# Nanobody swaps against Arabidopsis SUV3

The surface the binder covers combines helices with short stretches of strand and loop, mixing lysines and arginines with acidic, aromatic and aliphatic side chains. It belongs to DExH16 (SUV3), a mitochondrial ATP-dependent RNA helicase from Arabidopsis thaliana.

Target sequence: LVEDILKVTGDDVEVHTYERLSPLVPLKVPVSSVSSIKTGDCLVTFSRKDIYAYKKTIERAGKHLCSVVYGSLPPETRTAQATRFNDETNDFDVLVASDAIGMGLNLNISRIIFSTLQKYDGSETRDLTVSEIKQIAGRAGRFQSKFPIGEVTCLHKEDLPLLHSSLKSPSPILERAGLFPTFDLLS

Starting nanobody (VHH): DVQLVESGGGLVQPGGSLRLSCAASGFTFSEYAVGWFRQAPGKEREFIGAIDWSGYDTYYAVSEKGRFTISRDNSKNTLYLQMNSLRPEDTAVYYCAAGEYSDTLDFEYDYWGQGTLVTVSS

Folding the sequences together gives this model.
Amino acid sequence: LVEDILKVTGDDVEVHTYERLSPLVPLKVPVSSVSSIKTGDCLVTFSRKDIYAYKKTIERAGKHLCSVVYGSLPPETRTAQATRFNDETNDFDVLVASDAIGMGLNLNISRIIFSTLQKYDGSETRDLTVSEIKQIAGRAGRFQSKFPIGEVTCLHKEDLPLLHSSLKSPSPILERAGLFPTFDLLS
Amino acid sequence: DVQLVESGGGLVQPGGSLRLSCAASGFTFSEYAVGWFRQAPGKEREFIGAIDWSGYDTYYAVSEKGRFTISRDNSKNTLYLQMNSLRPEDTAVYYCAAGEYSDTLDFEYDYWGQGTLVTVSS
Repeated sequence: LVEDILKVTGDDVEVHTYERLSPLVPLKVPVSSVSSIKTGDCLVTFSRKDIYAYKKTIERAGKHLCSVVYGSLPPETRTAQATRFNDETNDFDVLVASDAIGMGLNLNISRIIFSTLQKYDGSETRDLTVSEIKQIAGRAGRFQSKFPIGEVTCLHKEDLPLLHSSLKSPSPILERAGLFPTFDLLS
Repeated sequence: DVQLVESGGGLVQPGGSLRLSCAASGFTFSEYAVGWFRQAPGKEREFIGAIDWSGYDTYYAVSEKGRFTISRDNSKNTLYLQMNSLRPEDTAVYYCAAGEYSDTLDFEYDYWGQGTLVTVSS
């Protein structure tokens, strides 16, 4: 991906689009049990009730503690939860979150796991759009970070076809649609 | 026969401290998020703060400004509220509440206590 950055010789770069696309790997195997949850996972769900239910389920297995992020958390709390998830010195190494994970937070996510590809939008339960799936999936992985290659999968095998077709990537290093990393980064 | 029973309320002078307790019985306390609320005369009930089942995550209303600390002891089935630097505005009936899957901010809780009165006289 990236880009054509090569250029410049002789000076230190000051590149406006120097941020590089991170590879995103859609996995063929679902995460169907709590024992398959790993450090750096972000389990995405779409209600506060499910966030806390998944947090409880994961923590009771005894291998991980979970930070939580969702849109109605106060901003200071969201920042504290994100900081704790990114901090390698504690046991809060899994994130359970809503689609609000792109709201200005720096999160070192290794793998996005969709608990479902449907959400209640205030009036009906509907499938996630292709754009919503790409925005959420694109939060996995970050060039020059702890997890430079991002992975994405689902809890349920039945959701994998829609996930894969939505990502429609002929090249894992090139995806420039919308809100993916090359354009929401800042410094 | 679920019960939440608050204690520790009473009269305290401004600037003082008070520790409230909430004893739980009739349910598996360690599986519930628990929180504190208060209601001053003539006002609506307001959220003070909450703590999840494990005790690792605590949440506080912005209005508390760091004066209050919530903690729990699952081995004693008890929730605590330590209140410092009390002001006359803190005069209220204080309630504890427990919810199994509740959001720790402002959520419908399954069980509520009867309340304990805290009076801060100026």

All structures and outcomes here are computed, and none is measured. Numbering runs sequentially along each chain, without an antibody scheme. Swaps are always in the binder and are made on the baseline, the best design so far. The first baseline is the starting nanobody, which has no reliable predicted placement on the target.

## Trial 1

W53Y, S54Y and L105W likely leave the binder on par with the baseline. These aromatic swaps in the CDR2 and CDR3 loops yield no dependable pose, and they are dropped.

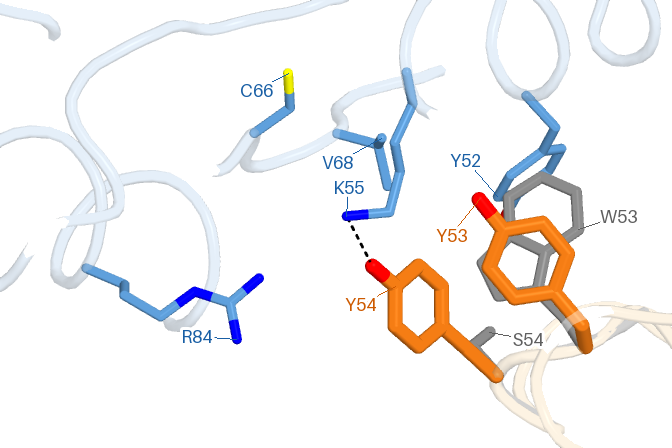
W53Y and S54Y near target Tyr52, Lys55 and Arg84, with the old binder overlaid on the new pose, old side chains gray, new ones orange and target residues blue. Only one of the repeated predictions is pictured each time, with dashes for its possible hydrogen bonds; only those that persist from model to model count as bonds in the text.

## Trial 2

For the A33D, D52S and S102P variant, we'd expect binding as poor as the baseline's. Proline can stiffen a loop, but the binder's placement stays uncertain and the baseline stands.

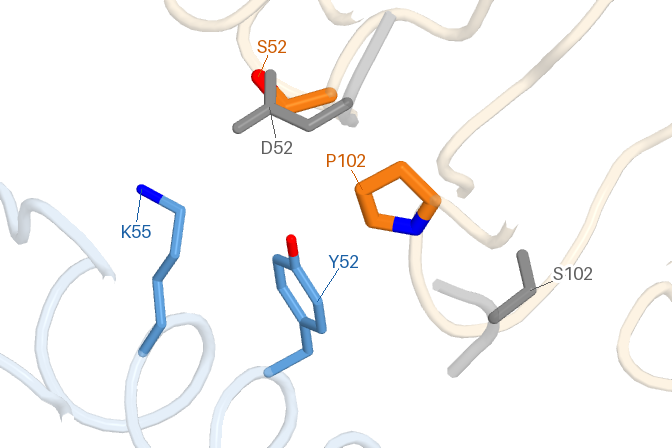
D52S and S102P near target Tyr52 and Lys55.

## Trial 3

With A33D, D52S and L105M in place, predicted binding stays level. The variant, with a more flexible side chain at CDR3 position 105, still lacks a credible interface and is set aside.

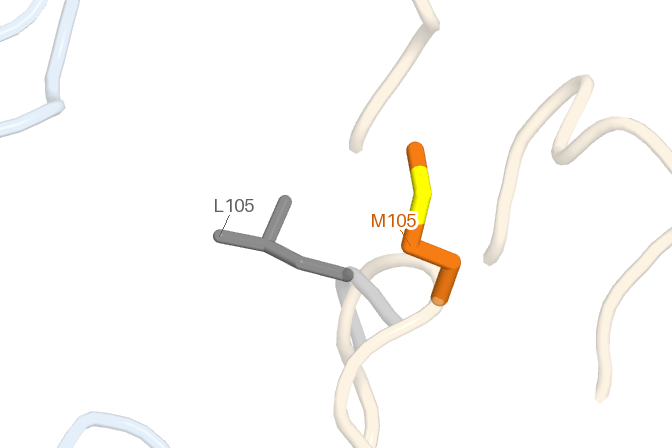
L105M, with the old binder overlaid on the new pose and no target residue in range.

## Trial 4

Per the model, binding after A33D, D52S and T104Y moves neither up nor down. This variant nevertheless becomes the baseline, carrying all three swaps forward. Its pose is still unsettled, so no contact shows an advantage.

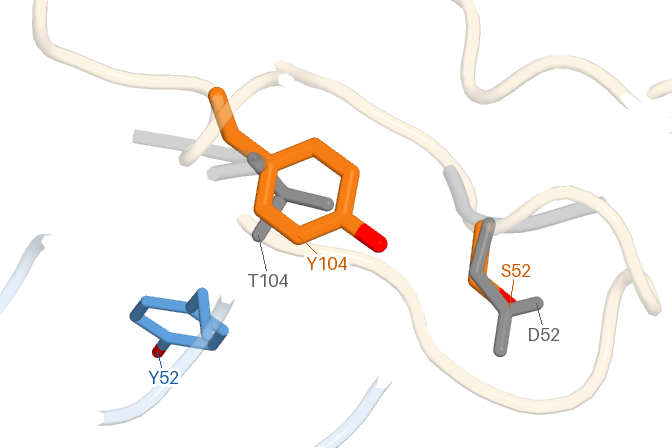
T104Y and D52S near target Tyr52, with the old binder overlaid on the new pose.

## Trial 5

S102G, Y104S and F107Y likely give a binder as weak as the baseline. These CDR3 changes produce no trustworthy contacts and are not kept.

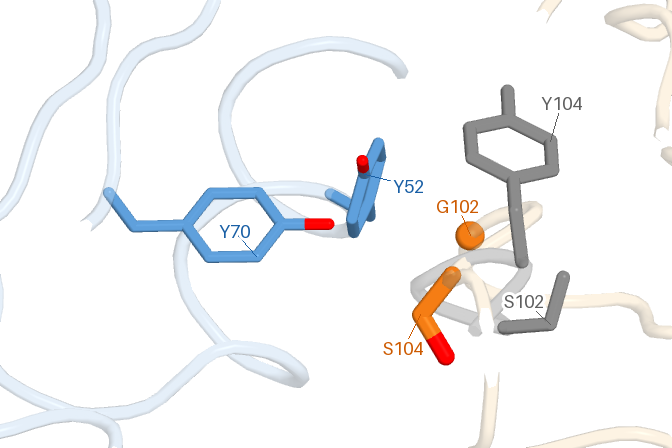
Y104S and S102G near target Tyr52 and Tyr70, with the old binder overlaid on the new pose.

## Trial 6

For Y104T with L105Y, we'd expect binding on par with the baseline's. Shifting the tyrosine one position along CDR3 leaves the placement unresolved, and the baseline holds.

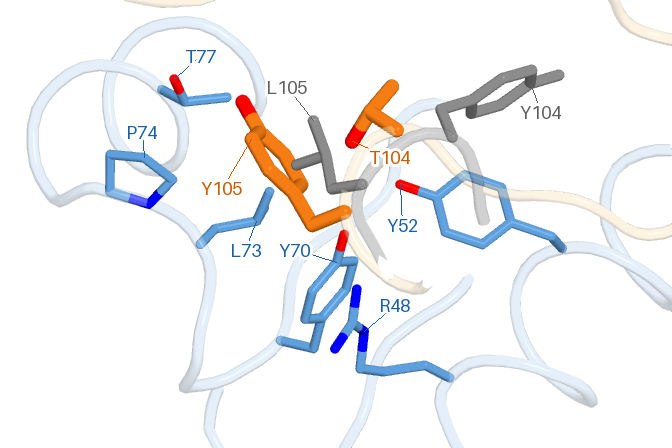
L105Y and Y104T near target Arg48, Tyr52 and Tyr70, with the old binder overlaid on the new pose.

## Trial 7

With F27R and S102P in place, predicted binding stays equally poor. A new charge in CDR1 and a proline in CDR3 do not settle the pose, and both are dropped.

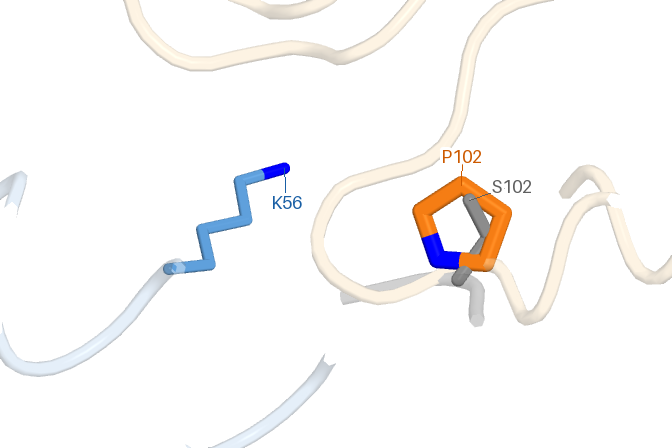
S102P near target Lys56.

## Trial 8

After Y56H, Y59W, L105F and Y109S, modelled binding moves sharply upward. A defined pose appears, in which binder His56 rests against target Leu65 and binder Phe105 against target Arg48 and Ser72. Binder Trp59 and Ser109 make no lasting contact.

CDR2 and CDR3 now each have a foothold, but no single swap can take the credit. All four enter the baseline.

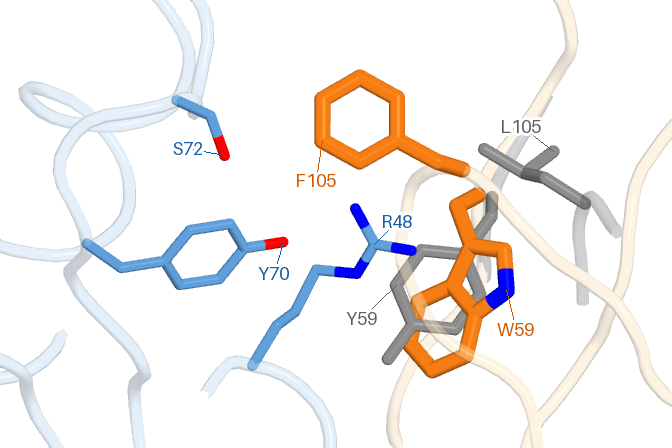
L105F and Y59W with target Arg48, Tyr70 and Ser72, the old binder overlaid on the new pose.

## Trial 9

S30D with S52Y likely makes the binder looser than the baseline. Neither serine holds the target, nor does the new Asp30. Binder Tyr52 lies against target Lys55 and Lys56 and hydrogen-bonds to the latter's backbone. Binder His56 also reaches target Phe92, while binder Tyr104 loses target Pro74.

The added contacts do not explain the decline, and the baseline stays.

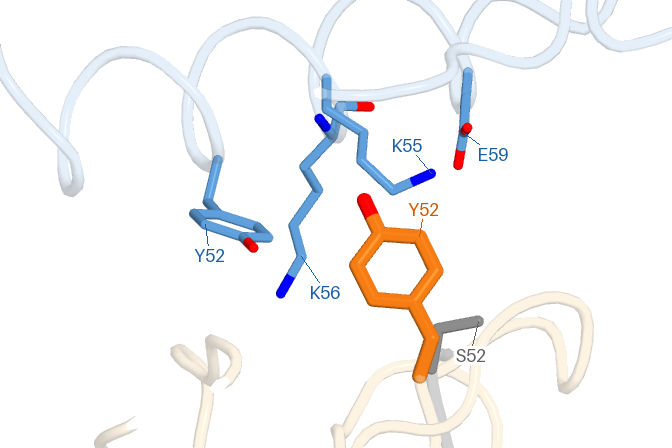
S52Y near target Tyr52, Lys55, Lys56 and Glu59.

## Trial 10

For the F105L and S109Y variant, we'd expect weaker binding than the baseline's. Binder position 105 trades target Arg48 and Ser72 for Tyr70, while position 109 stays out of contact. Binder Glu31 gains a backbone hydrogen bond to target Lys56, and binder Tyr104 leaves target Pro74.

Poorer CDR3 packing may be the cost, though an indirect effect of S109Y is also possible. Neither swap is kept.

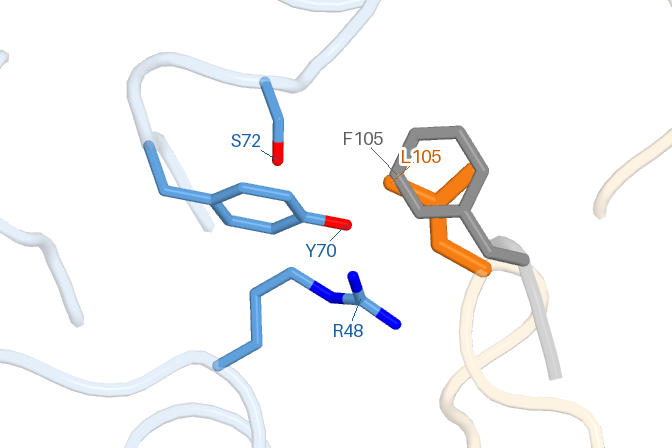
F105L near target Arg48, Tyr70 and Ser72.

## Trial 11

With S54H, H56R and F105L in place, predicted binding rises greatly. Binder His54, unlike the serine it replaces, hydrogen-bonds to target Glu59 and sits against both Glu59 and Leu65. Binder Arg56 retains target Leu65, adds Phe92 and forms a salt bridge with Asp91. Arginine plausibly suits this spot because its long stem can cover nonpolar groups while its charged tip meets the acid.

Binder Leu105 keeps phenylalanine's partners, target Arg48 and Ser72, and adds Tyr70, Leu73 and Pro74. Binder Tyr104 exchanges target Pro74 for Tyr52, Val68 and a hydrogen bond to Arg84. Binder Asp33 loses a salt bridge with target Lys56, but binder Asp57 escapes the like charge of target Glu59.

F105L also featured in the decline of trial 10, so leucine's fit appears to depend on the accompanying swaps. All three are carried forward.

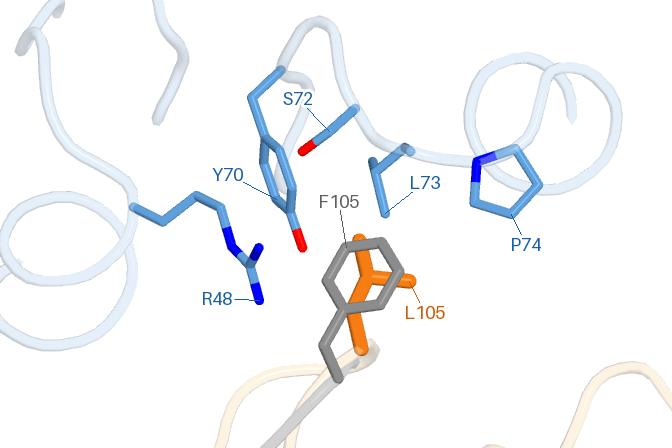
F105L near target Arg48, Tyr70, Ser72, Leu73 and Pro74.

## Trial 12

Per the model, Y104F moves binding neither clearly up nor down. Binder Phe104 loses the hydrogen bond to target Arg84, but keeps the backbone hydrogen bond to target Tyr52 and the packing with Tyr52, Val68 and Gln81, and adds Leu73.

Elsewhere, binder Glu31 meets target Arg60, and binder Tyr101 hydrogen-bonds to the backbone of target Lys49. Against that, binder Leu105 loses target Pro74 and binder Asp57 nears target Glu59. The hydroxyl seems dispensable, or its loss is offset. The baseline keeps tyrosine.

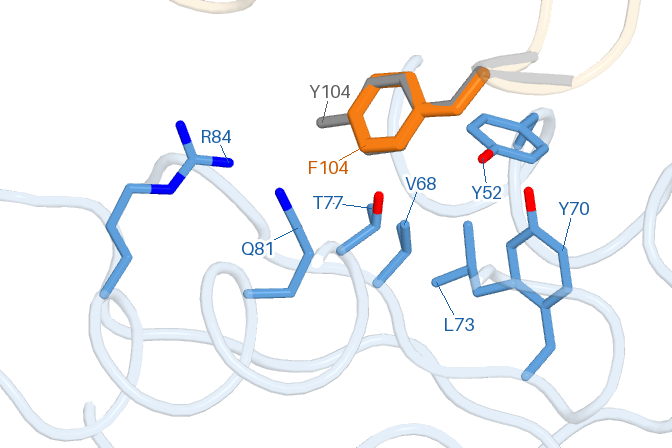
Y104F near target Tyr52, Val68, Leu73, Gln81 and Arg84.

## Trial 13

S30D, S52T and E108Q likely leave the binder about level with the baseline. None of these positions engages the target steadily before or after, which fits the neutral outcome. The swaps are dropped.

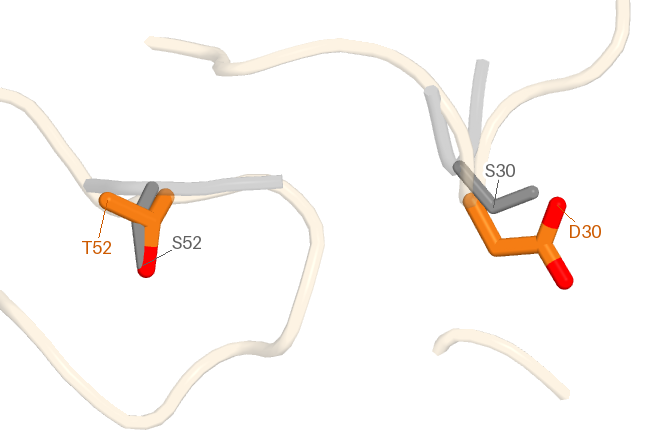
S30D and S52T, with no target residue in range.

## Trial 14

For the S30D, H54S and Y104F variant, we'd expect binding to be weaker than the baseline's. Binder Ser54 gives up histidine's hold on target Glu59 and Leu65. Binder Phe104 keeps target Tyr52 and Val68 but loses Gln81 and Arg84. Binder Asp30 makes no stable contact, and binder Asp57 approaches target Glu59.

Y104F was tolerated alone, as was S30D in trial 13, so losing His54 is the likeliest cause, although it is not isolated. The baseline is unchanged.

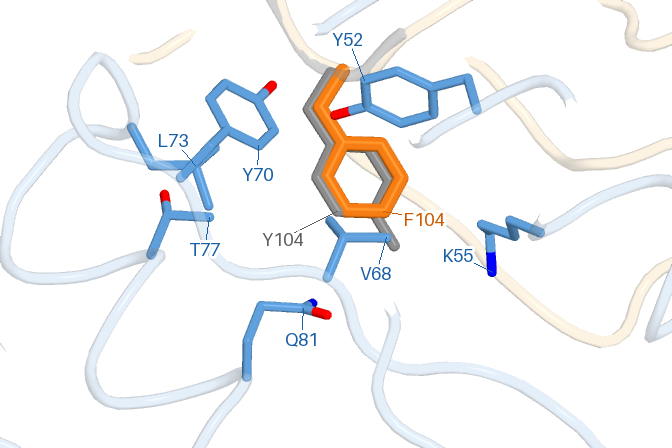
Y104F near target Tyr52, Val68 and Gln81.

## Trial 15

With S52Y in place, predicted binding rises slightly. Where serine had no steady partner, binder Tyr52 leans on target Lys55, plausibly laying its ring along the lysine's hydrocarbon stem. Binder Asp57 comes close to target Glu59, a repulsion that may limit the gain.

The swap joins the baseline. Its different showing in trial 9 could reflect either the earlier background or the accompanying S30D.

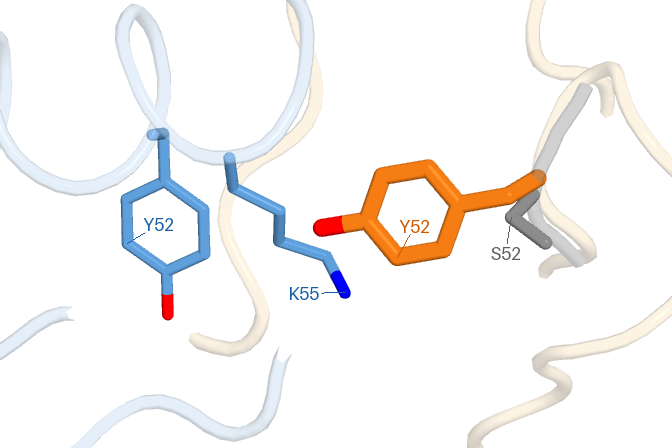
S52Y near target Tyr52 and Lys55.

## Trial 16

After S30D and Y52Q, modelled binding moves downward. Binder Gln52 replaces the ring's packing against target Lys55 with a hydrogen bond, and binder Asp30 remains unengaged. Binder Leu105 trades target Leu73 for Ser72, binder Glu31 gains a backbone hydrogen bond to target Lys56, and binder Asp57 clears target Glu59.

The polar gains apparently do not repay the lost packing, though S30D may contribute. The baseline stays.

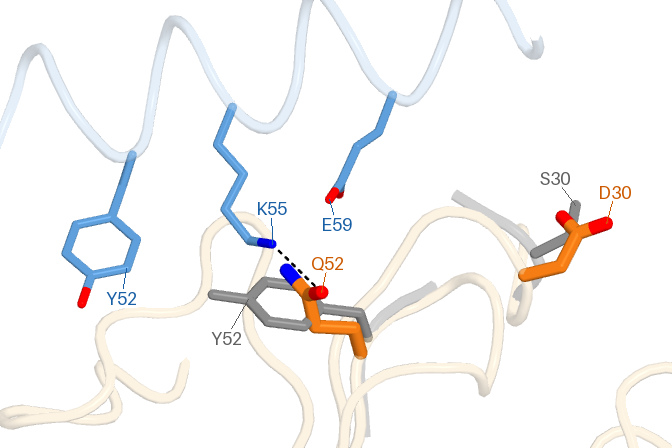
Y52Q and S30D with target Tyr52, Lys55 and Glu59.

## Trial 17

S30D, Y52E and E108Q likely give a looser binder than the baseline. Binder Glu52 forms a salt bridge with target Lys55 in place of tyrosine's packing, but sits near the negative target Glu59. Binder positions 30 and 108 still lack steady partners. Binder Tyr104 shifts its packing from target Tyr52 to Leu73, binder Leu105 adds target Ser72, and binder Glu31 and Asp57 respond as in trial 16.

Repulsion and lost aromatic packing may together outweigh the salt bridge. These swaps are not kept.

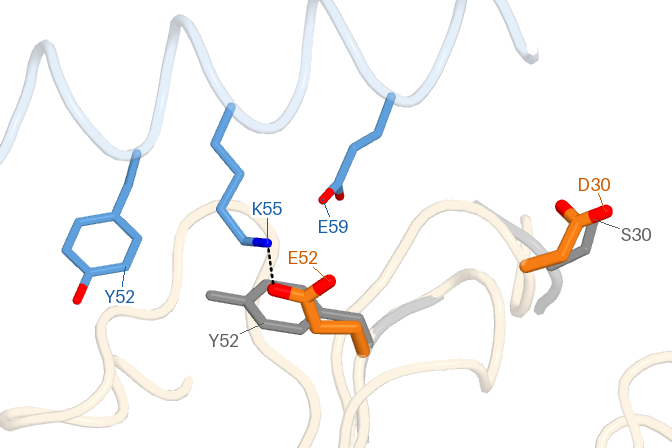
Y52E and S30D with target Tyr52, Lys55 and Glu59.

## Final design

The best design comes from trial 15, with a confidently modelled interface and far stronger predicted binding than the start. Its net changes are A33D, D52Y, S54H, Y56R, Y59W, T104Y and Y109S, with position 105 back at leucine.

Final sequence: DVQLVESGGGLVQPGGSLRLSCAASGFTFSEYDVGWFRQAPGKEREFIGAIYWHGRDTWYAVSEKGRFTISRDNSKNTLYLQMNSLRPEDTAVYYCAAGEYSDYLDFESDYWGQGTLVTVSS

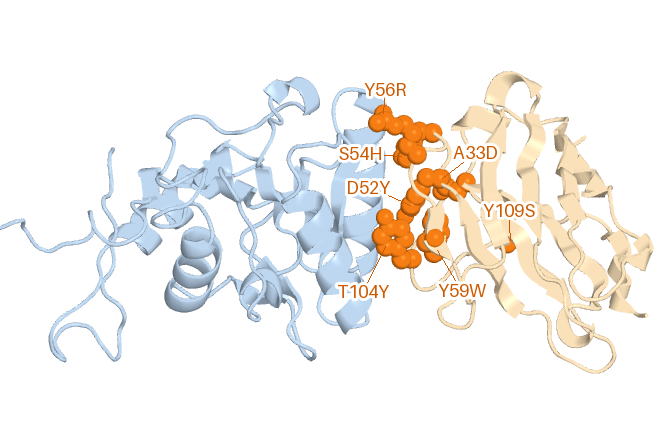
The final complex, with the target pale blue, the binder pale orange and side chains that differ from the start as orange spheres.

## What the target wants

In CDR3, the predictions favor an aromatic ring at binder position 104, tyrosine or phenylalanine, against target Tyr52 and Val68. Given the final CDR2, leucine at 105 fits among target Arg48, Tyr70, Leu73 and Pro74. The unchanged binder Tyr101 and Asp103 also cover target Tyr52, and Asp103 pairs with target Arg48.

In CDR2, they favor histidine at 54 against target Glu59 and Leu65, together with arginine at 56 reaching target Asp91. Tyrosine at 52 adds a little against target Lys55. Binder Trp53 covers target Glu59 and Arg60, and binder Asp57, never varied, forms salt bridges with target Lys55 and Arg84.

The predictions disfavor variants with glutamine or glutamate replacing binder Tyr52, or serine replacing His54, though each also carried S30D. Swaps at the non-contacting binder positions 30 and 108 show no benefit. Overall, they favor packing from both loops, supported by polar contacts, and discourage trading a packed ring for a hydrogen bond or salt bridge.